Q: The target is dipeptidase E from Actinomycetes: MNGRVFLAGGGGPEDSQPLDVEFARAVGGGPLSYWPVAMEPDRHAECQAWIHQVFDPLGVRDIRMWTGEEELSLPDYRGIYIGGGNTYRLLSLVRRWGLLEPLRAYVAAGGVVLGGSAGAALLGADINTVAHLDRNDVKLTETGGADLAAGHGIFVHHRDSDLPREMVWAATYHRPVLALTERANVIVSGNAVTAVGPEPALVVTPGGRRKLAPGTTSYAGSPA

The starting binder is a nanobody: QVQLQESGGGLVQPGGSLRLSCAASGFTISKNIMYWVRQAPEKGLEWVSTISPDDGSTYYKDSVKGRFTVSRDNAKNTLYLQMNSLKPEDAAQYYCARPGRRSDSGFYRGQGTQVTVSS

Where do they meet?

A: The binder's CDR3 loop reaches into a site lined by the target's glycine-rich loops and W50. CDR1, CDR2 and the framework rest against target helix residues P13, Q53 and P57. Numbering is sequential along each chain, with no antibody scheme. All structures and outcomes are computed rather than measured, each effect coming from a comparison of predicted interfaces.

Q: The first round is R102T. Binder R102 hydrogen-bonds to target G11, G84, S16 and Y81 and forms a salt bridge with D20. How would this variant fare against the reference, our best design so far?

A: Likely far worse, so R102 stays. No reliable pose emerges. Threonine is probably too short to reach the polar groups that arginine engages.

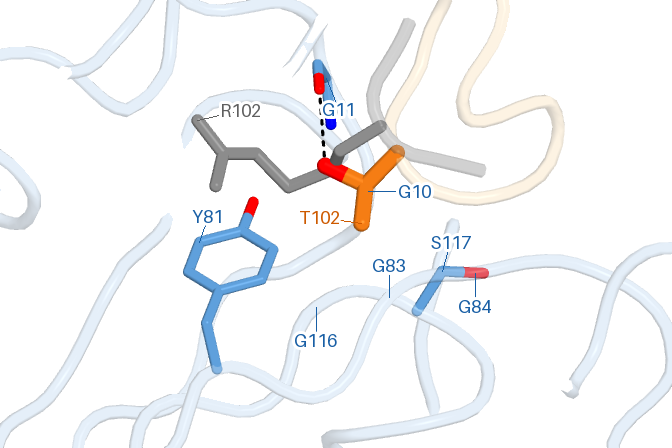
R102T, with the old side chain gray, the new one orange and target residues, including G11, Y81 and G84, blue. In every panel, a dashed line is a polar contact in that particular model; the discussion ignores those that don't recur across predictions.

Q: Binder I33, Y35 and Y59 lie against target P13, Q53 and P57 respectively, and G100's backbone bonds to target W50. With I33P+Y35H+Y59F+G100R, would the complex be more or less stable?

A: Far more stable in the prediction, and this becomes the reference. P33 grazes target E14, H35 adds a hydrogen bond to Q53, and F59 and R100 keep the old contacts. The binder's framework also shifts, with L45 meeting target E46 and W47 meeting A49 and H52. A better seat on the helix may explain the gain, but this round isolates no single substitution.

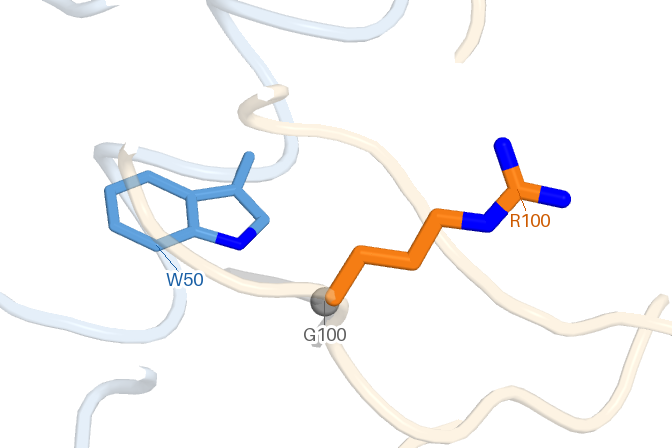
G100R beside target W50.

Q: Binder R100 holds target W50 through its backbone. What does R100K do to the strength of the complex?

A: It is predicted to strengthen it, and K100 is carried forward. The backbone bond persists. Elsewhere, binder V37 gains contact with target Q53, while H35 loses its hydrogen bond there. The contacts at position 100 don't explain the preference.

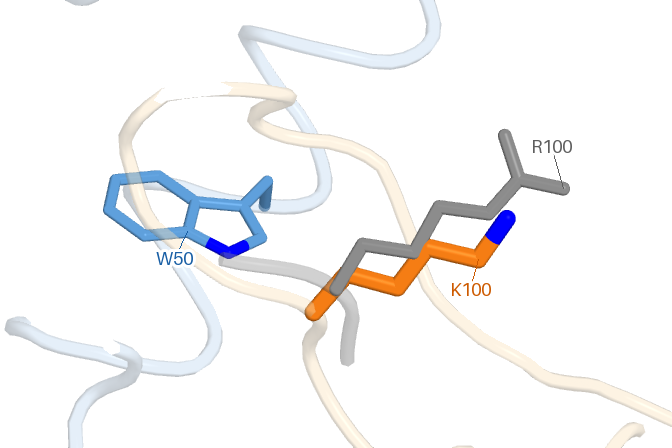
R100K beside target W50.

Q: Binder R102 still reaches target S16, D20 and Y81. Were the binder to carry R102K, how would it fare?

A: Likely better, making it the new reference. Lysine gives up target D20, Y81 and G116, keeps the bonds to G11, G84 and S16, and adds one to the backbone of G12. Its compact charged tip may suit this glycine loop better than arginine's broad one, while retaining the reach that threonine lacks.

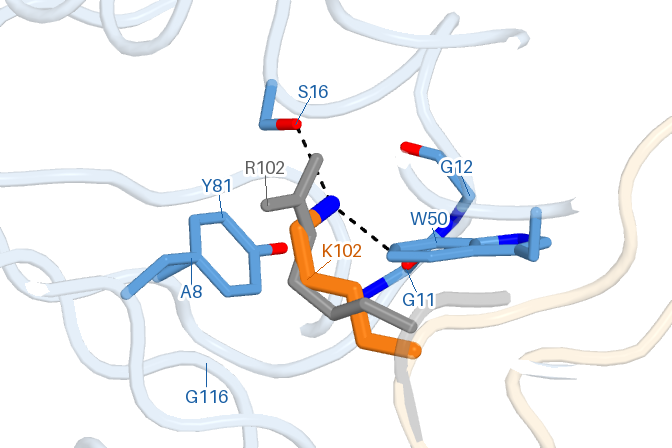
R102K among target residues including G11, G12, S16 and Y81.

Q: Binder H35 rests on target Q53. If H35Y restored the tyrosine, would the complex be more or less stable?

A: Much less stable, as modelled, so H35 stays. Tyrosine also rests on Q53, so the contacts offer no explanation, though its larger ring may fit less comfortably. This reversal does show that H35 matters in the current design.

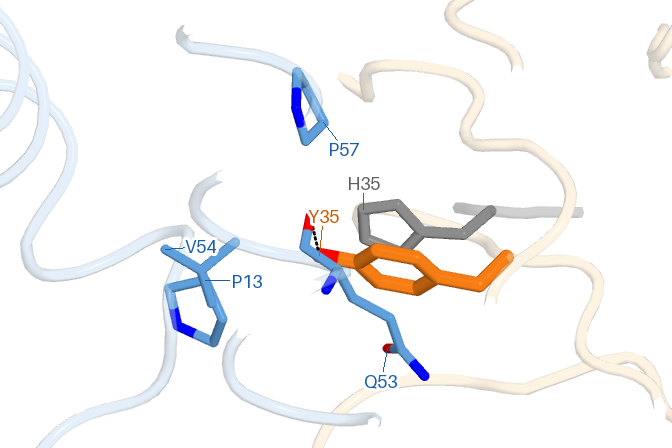
H35Y near target P13, Q53, V54 and P57.

Q: Binder R98, initially paired with target E14, now only brushes Q53. What does R98P do to the complex's strength?

A: It greatly weakens the predicted complex and is dropped. The pose becomes uncertain. Proline restricts the backbone and removes its amide hydrogen, which could distort the base of CDR3.

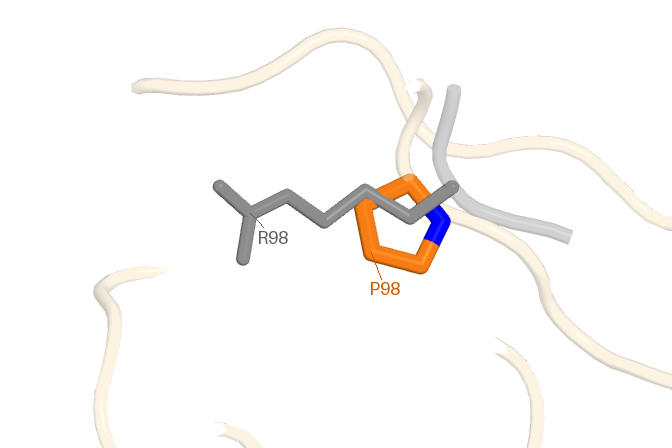
R98P, with no target residue near enough to draw.

Q: Binder P99 sits against target P13. How would P99Y compare with the reference?

A: Likely far worse, so P99 remains. The binder has no dependable placement. Tyrosine may be too bulky here, or the loop may need proline's rigidity.

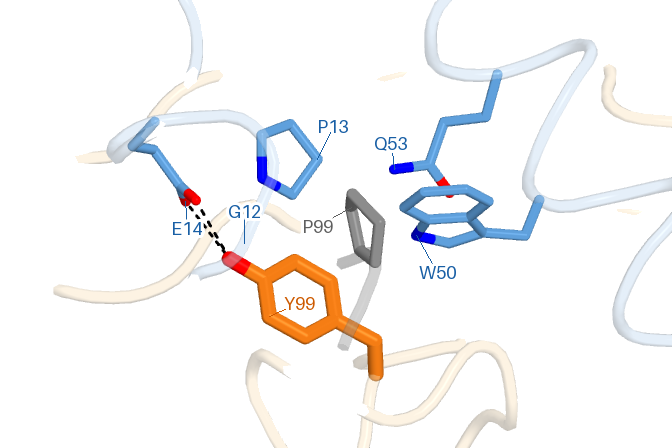
P99Y near target P13, E14, W50 and Q53.

Q: Binder G106 lightly touches target R43, E46 and W50. Would G106L make the complex more or less stable?

A: Far less stable, by prediction, and glycine stays. No convincing pose is found. Light contact need not mean spare room: leucine may crowd the helix or disfavor a bend that glycine allows.

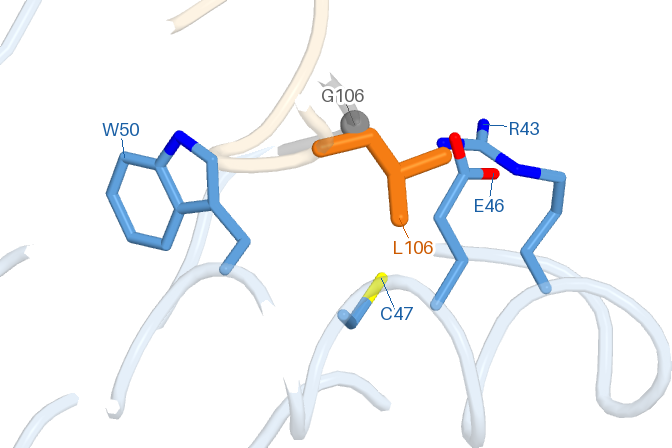
G106L laid onto the earlier design's pose, beside target R43, E46, C47 and W50.

Q: Binder R101 pairs with target E182, K102 bonds to the glycine loops, and S103 and G106 skim the site. What does R101G+K102G+S103R+G106Y do to binding?

A: Predicted binding weakens sharply, and the reference stands. There is no trustworthy pose. Removing two charged anchors while enlarging two small residues could hurt in several ways, which this round cannot separate.

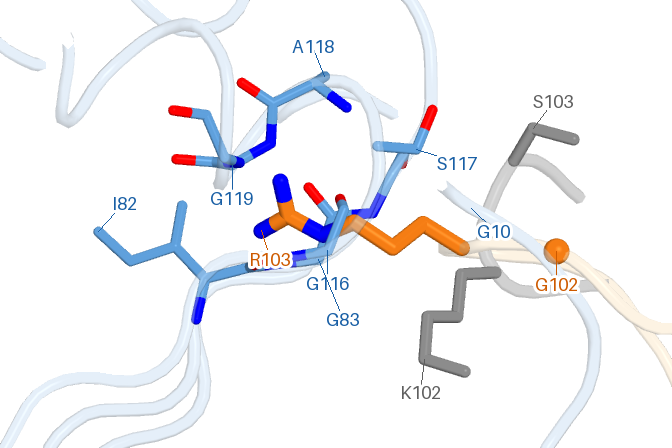
K102G+S103R laid onto the earlier design's pose, near target G10, G84, G116 and S117.

Q: Binder F59 contacts target P57, S105 contacts C47 and W50, and K102 and S103 sit by the glycine loops. How would F59V+K102S+S103H+S105V fare?

A: Likely far worse, so none is kept. The pose is unresolved. Shortening residue 102 echoes R102T, although the other substitutions may contribute.

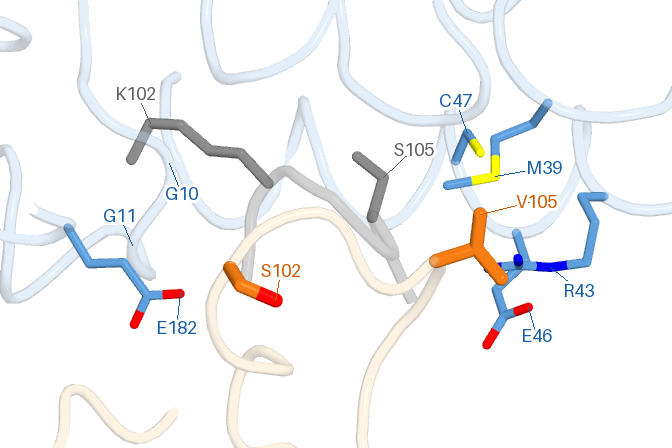
K102S+S105V laid onto the earlier design's pose, near target G10, G11, M39 and C47.

Q: If G106S went in where the binder's glycine grazes target R43, E46 and W50, would stability rise or fall?

A: It is expected to fall steeply, so G106 stays. Again no reliable pose emerges. Since even serine is costly, glycine's backbone freedom or lack of a side chain probably matters.

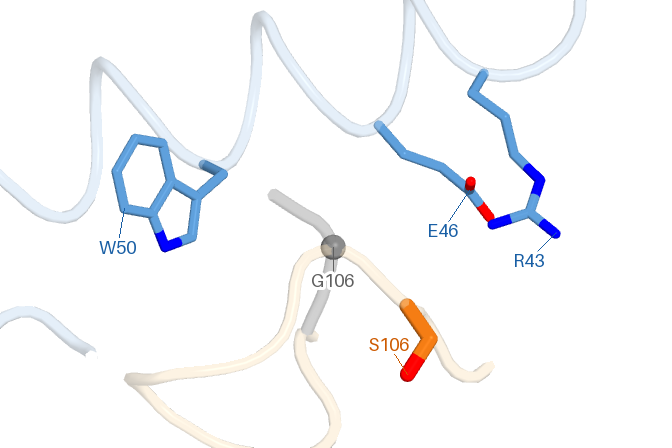
G106S beside target R43, E46 and W50.

Q: Binder K102 bonds to target G12, D104 forms a salt bridge with R43, and S105 and G106 adjoin W50. What does K102R+D104A+S105N+G106S do to the complex's strength?

A: It weakens it greatly in the prediction, leaving the reference unchanged. R102 regains target D20 and Y81, N105 bonds to G84's backbone, and S106 bonds to E46, while A104 loses the salt bridge. New hydrogen bonds evidently need not improve a design, and both R102 and S106 rank lower in single comparisons.

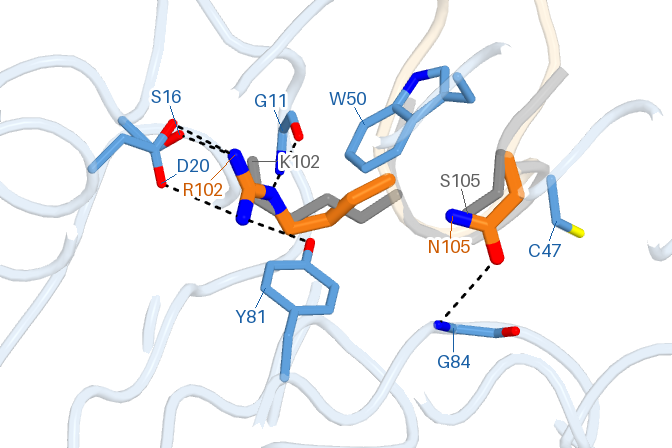
K102R+S105N among target residues including D20, C47, W50, Y81 and G84.

Q: Binder F107 lies along target E46, A49 and Q53, with a backbone bond to E46. How would F107L fare?

A: Likely worse than the reference, so F107 is retained. Leucine keeps the backbone bond and touches target W50 and Q53, but no longer packs against E46 and A49. The flat ring probably covers this helix face better.

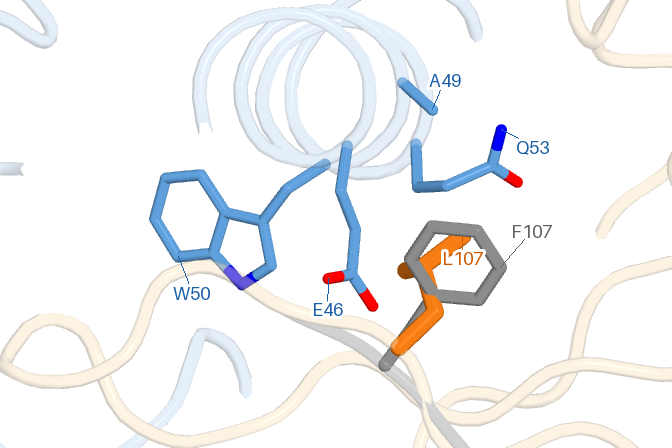
F107L against target E46, A49, W50 and Q53.

Q: With P99F replacing the binder proline that rests on target P13, would the complex be more or less stable?

A: Far less stable, as computed, and proline stays. As with tyrosine, no credible pose appears, which points to ring bulk or lost rigidity more than to tyrosine's hydroxyl.

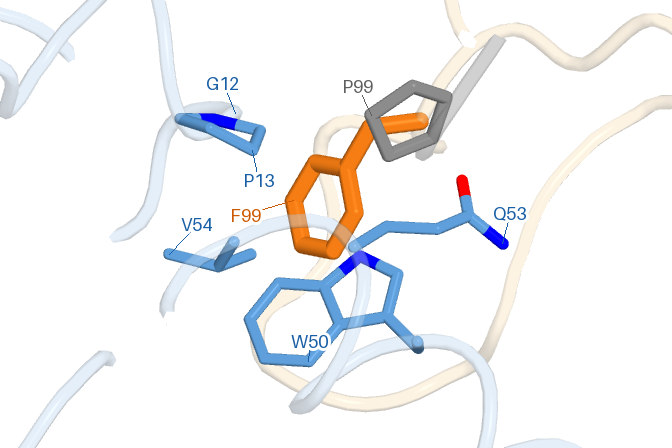
P99F laid onto the earlier design's pose, near target G12, P13, W50 and Q53.

Q: Binder P33 touches target E14, K100's backbone bonds to W50, D104 pairs with R43, and S105 meets C47 and W50. What does P33W+K100G+D104E+S105N do to binding?

A: Modelled binding becomes much weaker, and the set is dropped. W33 and G100 keep the old contacts, and N105 adds bonds to target Y34 and G84. E104 loses the R43 salt bridge despite keeping its charge. That loss or a looser loop may contribute, but no cause is isolated.

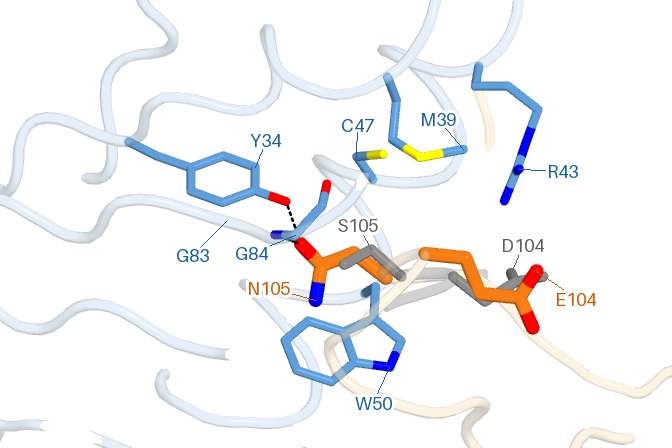
D104E+S105N near target Y34, M39, R43, W50 and G84.

Q: Which design ranks highest overall?

A: The one carrying I33P+Y35H+Y59F+G100K+R102K, predicted to be far better than the start, with a confidently modelled interface: QVQLQESGGGLVQPGGSLRLSCAASGFTISKNPMHWVRQAPEKGLEWVSTISPDDGSTFYKDSVKGRFTVSRDNAKNTLYLQMNSLKPEDAAQYYCARPKRKSDSGFYRGQGTQVTVSS

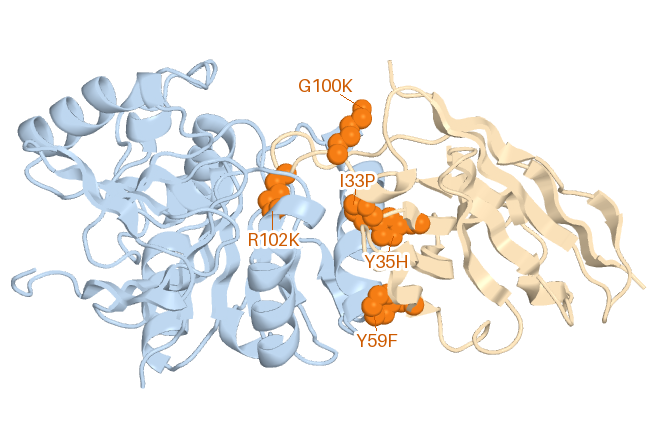
The whole final complex, with the target pale blue, the binder pale orange and side chains that differ from the start as orange spheres.

Q: What does this target want from a binder?

A: The predictions favor a long, positive side chain at binder position 102, lysine over arginine, reaching target G11, G12 and S16. Around it, binder R101 and D104 form salt bridges with target E182 and R43, and S105 fits against C47 and W50, though none of these three is varied alone. Lysine also outranks arginine at binder position 100.

Along the target helix, the predictions favor binder H35 over tyrosine and F107 over leucine, with W47 and F59 covering target P57. They argue against shortening binder residue 102, putting proline at 98, replacing P99 with an aromatic residue or giving G106 a side chain. Even residues that hardly touch the target appear to matter, probably by shaping the loop that does.